Engineer: A tryptophan on one of the target's helices sits near the binder's first helix, in a site that mixes aromatic rings with acidic side chains. The target is a DUF4240 domain-containing protein, and the binder is a 70-residue minibinder.

Target sequence: MWQLVEEAAAGAAGVEEQAKRLTELLTARTPEEVVEFARLFDEQLARANRWDLWAAAYVALGGCSDDGFDYFRSWLISLGRKAFEVALADPDALAGLGYDDEDFGDGEWLLHAAGHAYEQLTGQALPPTQTRPADTSGEPFDEDDWDGLVEQFPRLAARFDLS

Starting binder: DEERRRFRVRVIFEANRAYEEAWLAENPDALARKLARGRRPKPPGEPRTSPSPRDQAAFLAEVKAELDRL

Predicted structure:
Amino acid sequence: MWQLVEEAAAGAAGVEEQAKRLTELLTARTPEEVVEFARLFDEQLARANRWDLWAAAYVALGGCSDDGFDYFRSWLISLGRKAFEVALADPDALAGLGYDDEDFGDGEWLLHAAGHAYEQLTGQALPPTQTRPADTSGEPFDEDDWDGLVEQFPRLAARFDLS
Amino acid sequence: DEERRRFRVRVIFEANRAYEEAWLAENPDALARKLARGRRPKPPGEPRTSPSPRDQAAFLAEVKAELDRL
Repeated sequence: MWQLVEEAAAGAAGVEEQAKRLTELLTARTPEEVVEFARLFDEQLARANRWDLWAAAYVALGGCSDDGFDYFRSWLISLGRKAFEVALADPDALAGLGYDDEDFGDGEWLLHAAGHAYEQLTGQALPPTQTRPADTSGEPFDEDDWDGLVEQFPRLAARFDLS
Repeated sequence: DEERRRFRVRVIFEANRAYEEAWLAENPDALARKLARGRRPKPPGEPRTSPSPRDQAAFLAEVKAELDRL
């Protein structure tokens, strides 16, 4: 999984171009390899399904809906394995990474790359790869305690002009 | 100073929340789909249940620009 994501990122001008390149790389694979890719991708989305990561996205974006959090987690994967693991270890450390600010959390296109490739290869919708949706792990944050959120994520707050 | 920072933070978050609420009020079918779906991910290819990230980011950038002029 990570090898293809990182290959698609190389030389891409942004996440949308990366997603198109990922679809192309997957279309050169077997349908079974695309299904395995989708399973592994969903595993990383599940690993990032955490309230502390949602709170970090909330600070950086000035708010973050359920849909926005899905796109943000996909975007974390788009940054590559090392950056993804940095974020899981310390969400505020995202402020130190080299992405363009306007791309932050904009990972919707990447969510669909495997589905598009599978449909192109087989003429059929990608089989469901997810298990039952897991609850978001950790402690929910108070979305009205904006001062507390900024204090929790001071590096992100600074980068996204909340100071 | 700290008072200016707290004012800026409050304005930004309140404005962005109001933007999303106004968008949902103008898109009642999207609100209904969001409520029926609950916490499950939006299925691929289905219409949005929230403002586009690009439009929301552009709105927020304008709010920040107004605050910078104060």

Analyst: That is Trp146. All the structures and binding effects here are computed, not measured, and may be mistaken.

Engineer: What happens when binder arginine 17 changes to valine?

Analyst: Predicted binding is weaker. From the first helix, Arg17 hydrogen-bonds to target Tyr58 and the Glu143 backbone, and forms a salt bridge with Asp144. Short, nonpolar valine keeps none of this, so the parent sequence, our best design so far, stands.

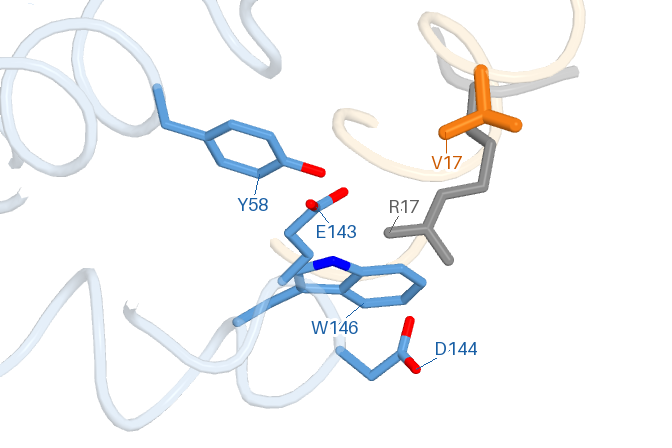
Arginine 17 to valine, with the old side chain gray, the new one orange, and target Tyr58, Glu143 and Asp144 blue. The close-ups each come from a single predicted structure, whose polar contacts are dashed; only those that persist from model to model count as bonds in the text.

Engineer: And proline 41 to arginine, arginine 48 to isoleucine and proline 53 to glutamine?

Analyst: The modelled interface deteriorates. In the binder's loop, Arg41 reaches target Asp70 and Pro133 but nears the like-charged Arg73, while Ile48 loses a salt bridge to target Glu108. In the third helix, Gln53 trades contact with target Tyr71 for a hydrogen bond to the Gly105 backbone. Any of these could contribute.

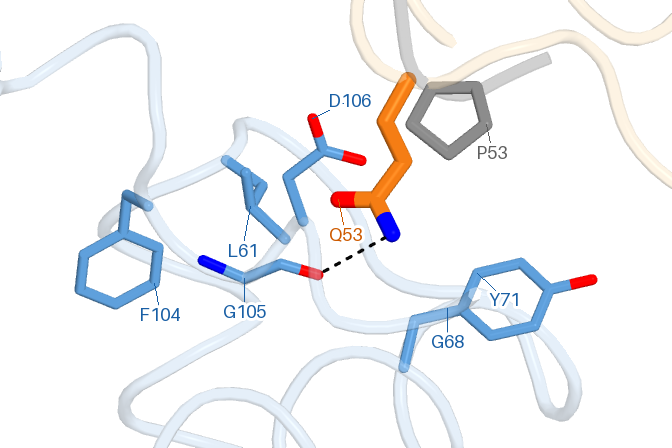
Proline 53 to glutamine, near target Tyr71 and Gly105.

Engineer: What about valine 9 to phenylalanine, isoleucine 12 to asparagine and serine 50 to leucine?

Analyst: This mutant comes out far behind in the prediction, with no reliable placement. In the parent sequence, Val9 nestles against target Trp146, Val150 and Leu162, Ile12 also touches Leu162, and Ser50 hydrogen-bonds to target Asp67. Crowding, lost hydrophobic contact and a missing hydroxyl are all plausible causes.

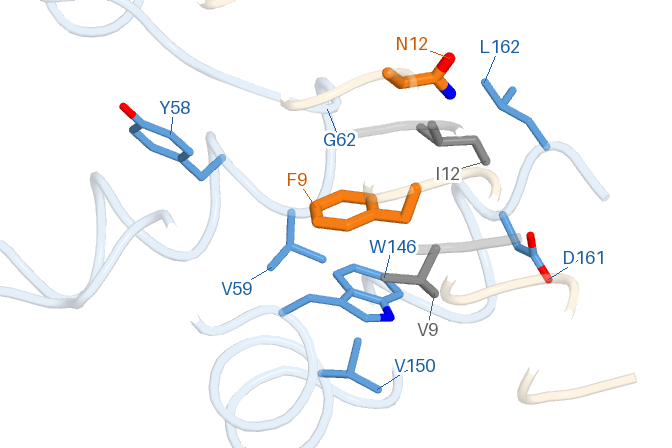
Valine 9 to phenylalanine and isoleucine 12 to asparagine, near target Trp146, Val150 and Leu162.

Engineer: How does threonine 49 to serine fare?

Analyst: Predicted binding is about the same, and the swap is left out. This loop position loses its hydrogen bond to target Asp67, while binder Arg54 gains a salt bridge with target Asp103, perhaps compensating.

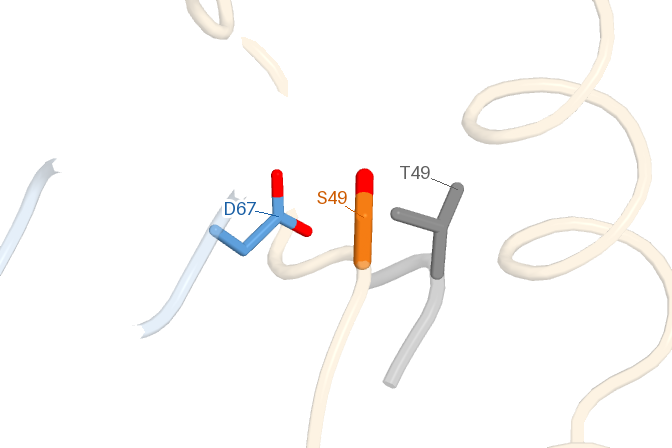
Threonine 49 to serine, beside target Asp67.

Engineer: What of proline 43 to arginine with alanine 57 to lysine?

Analyst: The pair is expected to enhance affinity, and both enter the parent sequence. Unlike alanine, Lys57 reaches from the third helix to the target's Glu102 and Phe104 backbones and forms a salt bridge with Asp106. Arg43 makes no lasting contact, though nearby binder Arg37 and Lys42 now engage target Asp70. Added positive charge may suit this acidic surface, but neither swap can be credited alone.

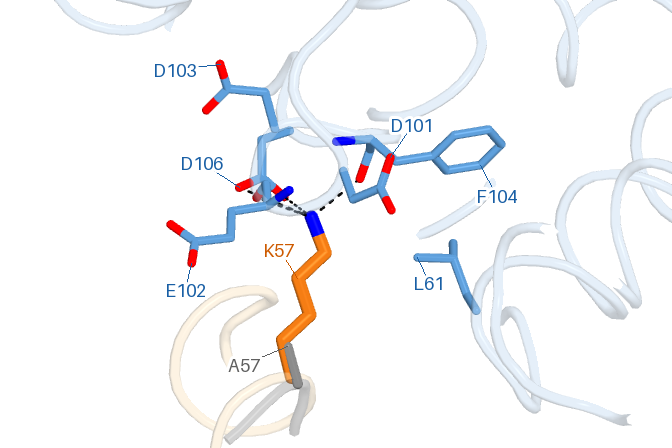
Alanine 57 to lysine, near target Glu102, Phe104 and Asp106.

Engineer: And arginine 48 to proline?

Analyst: The prediction is essentially level, so the parent sequence stays. The salt bridge to target Glu108 disappears and other loop contacts rearrange, suggesting that this bridge is dispensable.

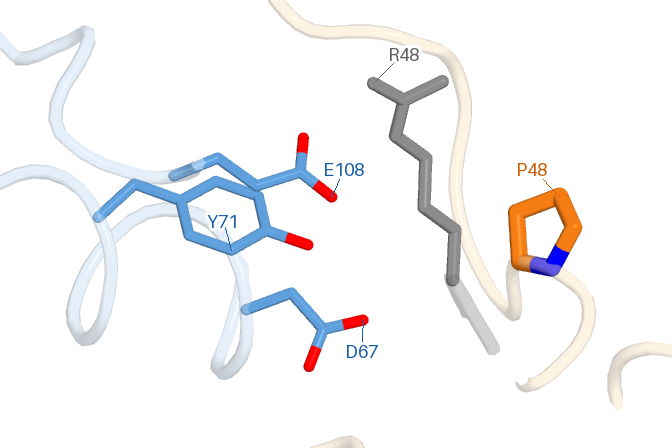
Arginine 48 to proline, near target Asp67, Tyr71 and Glu108.

Engineer: What follows from phenylalanine 13 to histidine with arginine 48 to aspartate?

Analyst: Predicted binding is much weaker. Phe13, in the first helix, lies against target Tyr58, Gly62, Trp146 and Leu162. Of those, histidine keeps only Trp146, though it hydrogen-bonds to that residue and Asp144. Binder Asp48 makes no steady contact, and Arg17 loses its bond to target Tyr58.

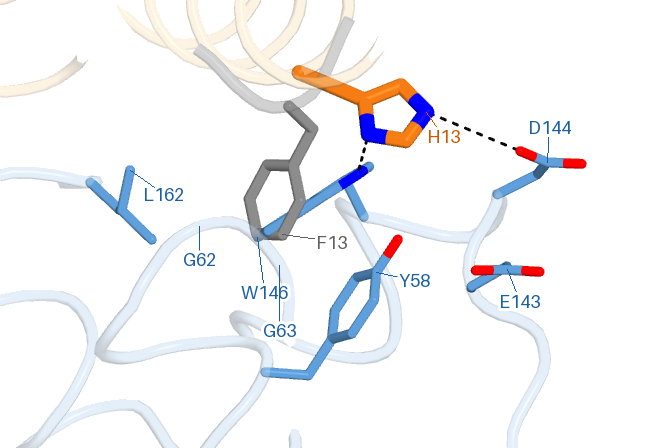
Phenylalanine 13 to histidine, among target Tyr58, Asp144, Trp146 and Leu162.

Engineer: Suppose phenylalanine 13 to histidine comes with arginine 48 to histidine instead?

Analyst: That is computed to be highly unfavorable too. His48 hydrogen-bonds to target Glu108, but His13 touches only Tyr58 and Trp146. Since position 48 tolerates proline, the likelier cause in both mutants is the smaller, more polar ring at 13.

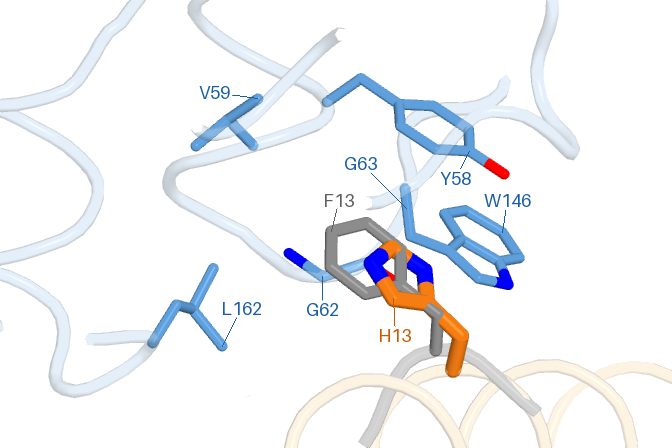
Phenylalanine 13 to histidine, near target Tyr58, Gly62, Trp146 and Leu162.

Engineer: How about glutamate 14 to valine and lysine 57 to glutamine?

Analyst: Expected affinity hardly changes, and neither is kept. Val14 touches target Trp146 as glutamate does. Gln57 gives up lysine's contacts but meets target Leu61 and hydrogen-bonds to its backbone. Neither original charge looks essential.

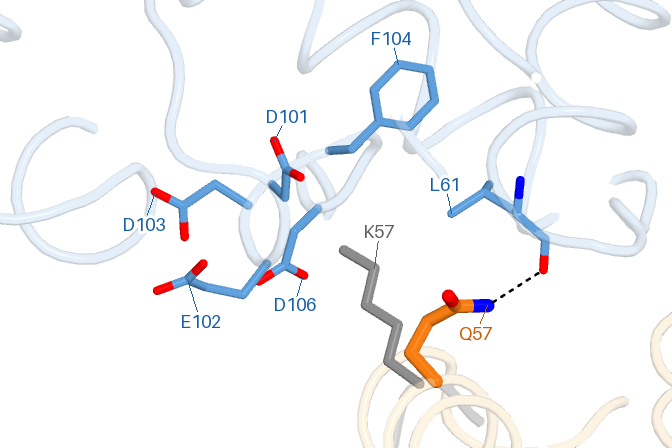
Lysine 57 to glutamine, near target Leu61, Glu102 and Asp106.

Engineer: And phenylalanine 13 to tyrosine alone?

Analyst: It is expected to reduce affinity. The ring keeps target Tyr58, Gly62 and Trp146 but loses Leu162, and binder Arg17 lets go of the target's Glu143 backbone. The added hydroxyl probably fits poorly in this hydrophobic patch.

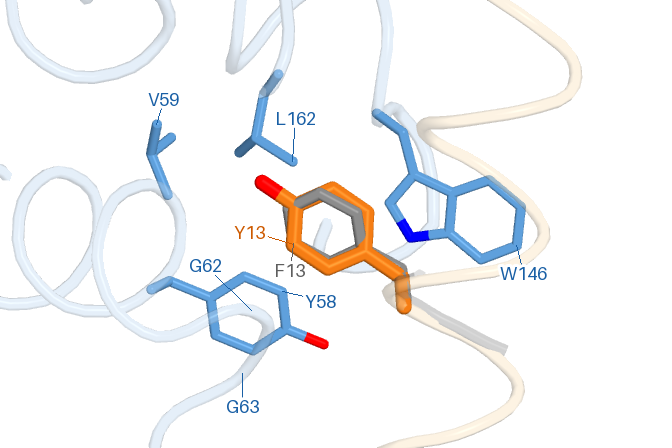
Phenylalanine 13 to tyrosine, among target Tyr58, Trp146 and Leu162.

Engineer: What do arginine 39 to tryptophan, glutamate 46 to leucine and arginine 48 to proline do together?

Analyst: The modelled interface improves, and all three join the parent sequence. The binder shifts, and Leu46 settles against target Trp51, Trp54, Tyr58 and Phe141, where glutamate has no steady partner. Pro48 makes a backbone hydrogen bond with target Asp67, and position 39 moves from target Trp51 to Asp66. Burying leucine among aromatic rings is an attractive explanation, though no mutant isolates it.

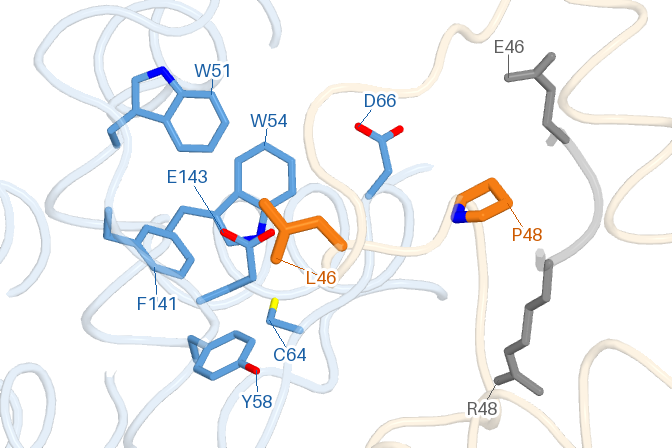
Glutamate 46 to leucine and arginine 48 to proline, with the old binder overlaid on the new pose, near target Trp51, Trp54, Tyr58 and Phe141.

Engineer: What about arginine 6 to lysine with leucine 60 to asparagine?

Analyst: They come out behind in the prediction. In the first helix, Lys6 still touches target Asp147 but lacks arginine's salt bridge. Asn60, in the third, bonds to the target's Leu61 backbone, yet binder Asn16 and Gln56 lose their hydrogen bonds to that same stretch. The new bond may not repay those losses.

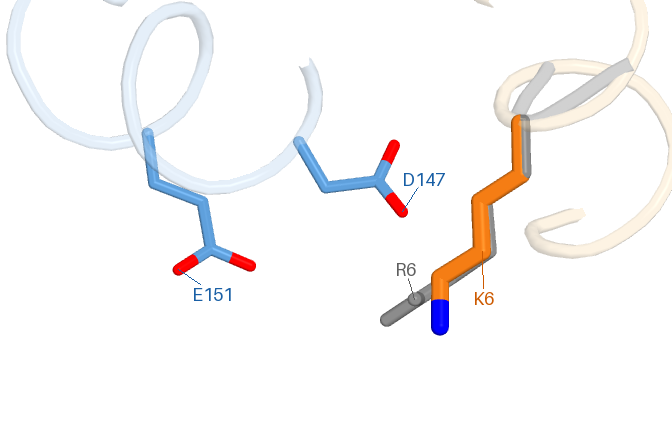
Arginine 6 to lysine, near target Asp147 and Glu151.

Engineer: And glutamate 14 to arginine, lysine 42 to histidine and proline 48 to arginine?

Analyst: Predicted binding holds roughly steady, and the parent sequence is retained. Arg14 still touches target Trp146. The pose shifts: position 42 leaves target Trp51, Trp54 and Asp66 for Glu108 and His112, while Arg48 exchanges the backbone bond with target Asp67 for Tyr71 and Glu108. The loop seems to have comparable alternative arrangements.

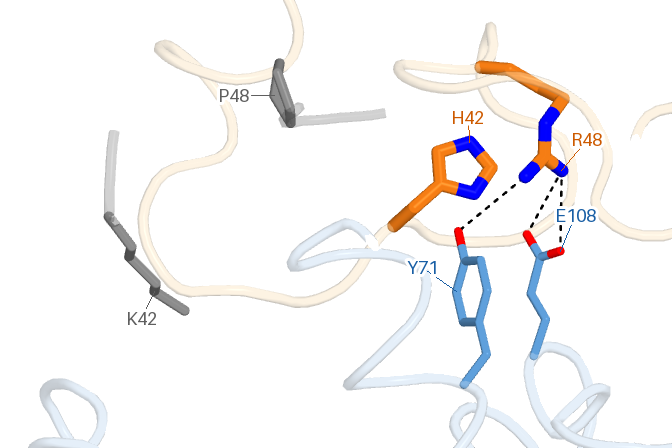
Lysine 42 to histidine and proline 48 to arginine, with the old binder overlaid on the new pose, near target Tyr71 and Glu108.

Engineer: How do proline 47 to leucine, proline 53 to glutamine and lysine 57 to histidine fare?

Analyst: The combination is computed to be unfavorable. Leu47 keeps the backbone bond to target Asp66 but loses Ser65. Gln53 gains backbone partners while leaving target Tyr71, and His57 drops the bond to target Glu102. Binder Arg17 also exchanges its usual bonds for a salt bridge with target Glu143. Removing two prolines might loosen the fold, but the cause is unresolved.

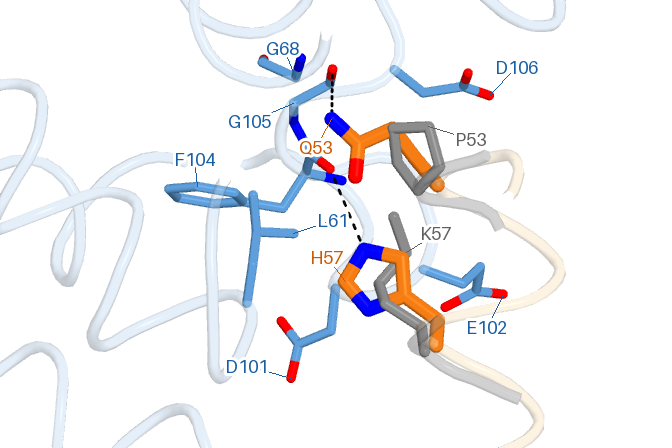
Proline 53 to glutamine and lysine 57 to histidine, near target Leu61, Glu102 and Gly105.

Engineer: What does phenylalanine 13 to tyrosine do in the current parent sequence?

Analyst: Predicted binding is far weaker. The ring again loses target Leu162, and binder Asp68 again approaches the like-charged target Asp161. The contacts do not explain why the penalty is larger here.

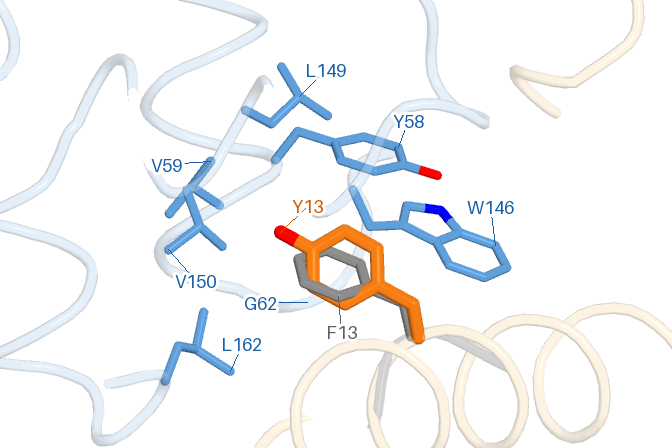
Phenylalanine 13 to tyrosine, near target Tyr58, Trp146, Val150 and Leu162.

Engineer: And lysine 57 to alanine?

Analyst: It comes out ahead in the prediction and is carried forward. This restores the starting residue, giving up contact with target Leu61 and hydrogen bonds to the Glu102 and Phe104 backbones. Those losses do not explain a gain. Alanine may stabilize the helix, or lysine may be less useful since the pose shifted.

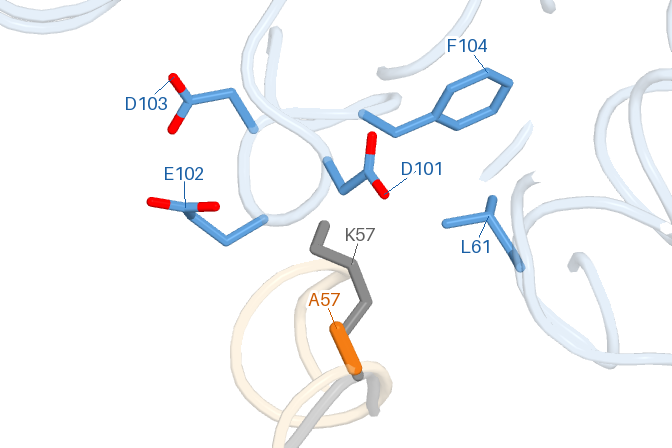
Lysine 57 to alanine, near target Leu61, Glu102 and Phe104.

Engineer: What about phenylalanine 13 to arginine?

Analyst: It is expected to reduce affinity sharply, and the binder has no dependable position. A charged group probably cannot replace the ring between target Tyr58, Trp146 and Leu162, despite the acidic residues nearby.

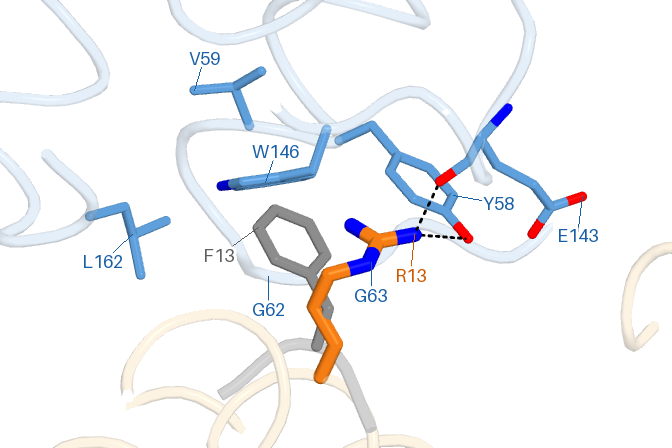
Phenylalanine 13 to arginine, near target Tyr58, Glu143, Trp146 and Leu162.

Engineer: And glutamate 14 to threonine with leucine 46 to phenylalanine?

Analyst: The modelled interface deteriorates severely, leaving the binding geometry uncertain. Position 14, beside target Trp146, accepts valine and arginine in other mutants. Suspicion therefore falls on Phe46, which may be too bulky for leucine's aromatic pocket, though that is unproven.

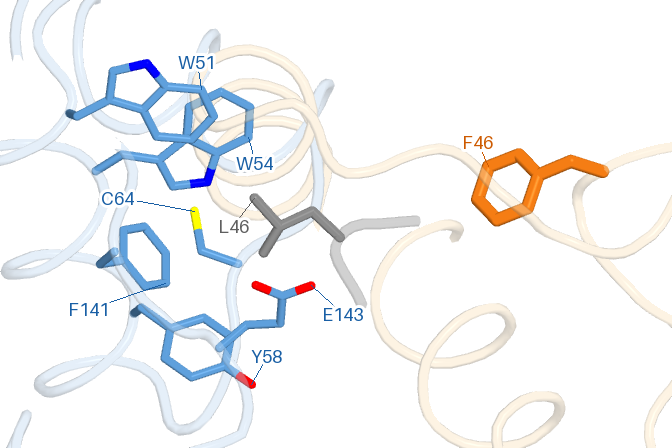
Leucine 46 to phenylalanine, overlaid on the earlier design's pose, among target Trp51, Trp54, Tyr58 and Phe141.

Engineer: What of phenylalanine 13 to leucine, tryptophan 39 to phenylalanine and arginine 43 to aspartate?

Analyst: Predicted binding is much weaker, and no trustworthy pose emerges. Leucine may underfill Phe13's site, and Phe39 shrinks the ring that meets target Asp66. Arg43 in the parent sequence touches target Trp51 and forms a salt bridge with Glu143, which aspartate would likely repel. Their effects cannot be separated.

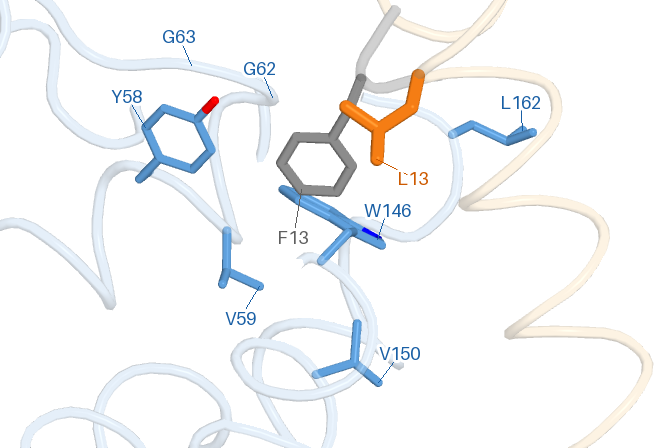
Phenylalanine 13 to leucine, among target Tyr58, Trp146 and Leu162.

Engineer: Which design is best overall?

Analyst: The one with Trp39, Arg43, Leu46 and Pro48, and with Ala57 restored. Its predicted binding is far stronger than the starting binder's, and its interface is modelled with confidence.

Final binder: DEERRRFRVRVIFEANRAYEEAWLAENPDALARKLARGWRPKRPGLPPTSPSPRDQAAFLAEVKAELDRL

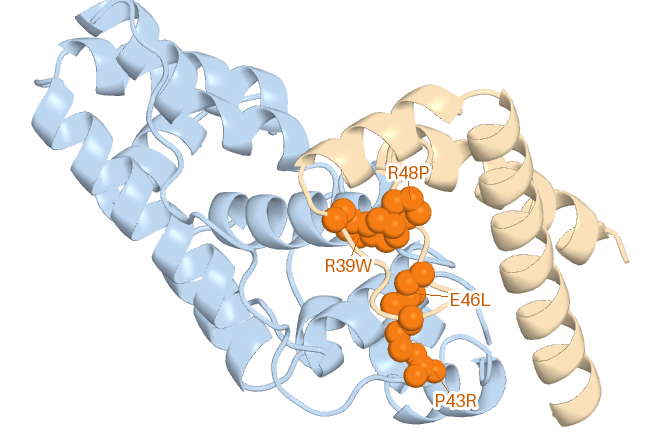
The whole final complex, with the target pale blue, the binder pale orange, and side chains that differ from the start as orange spheres.

Engineer: So what does this target want from a binder?

Analyst: The predictions favor two hydrophobic anchors with polar contacts around them. On the binder's first helix, Phe13, supported by Val9 and Ile12, covers the patch around target Tyr58, Trp146 and Leu162. In the loop, Leu46 occupies the pocket of target Trp51, Trp54, Tyr58 and Phe141, although its evidence comes only from combined swaps.

Binder Arg17 supplies the length and positive charge to link target Tyr58, Glu143 and Asp144. Binder Arg43 and Lys34 meet acidic side chains, and the backbone at Pro47 and Pro48 pairs with target Asp66 and Asp67. Binder positions 14, 48 and 49 allow some variation, and alanine is favored over lysine at 57 in this pose.

The predictions argue against replacing Phe13, even with tyrosine, and against a short nonpolar residue at 17. More tentatively, they disfavor added bulk at 9 or 46, an acid at 43, and glutamine in place of Pro53.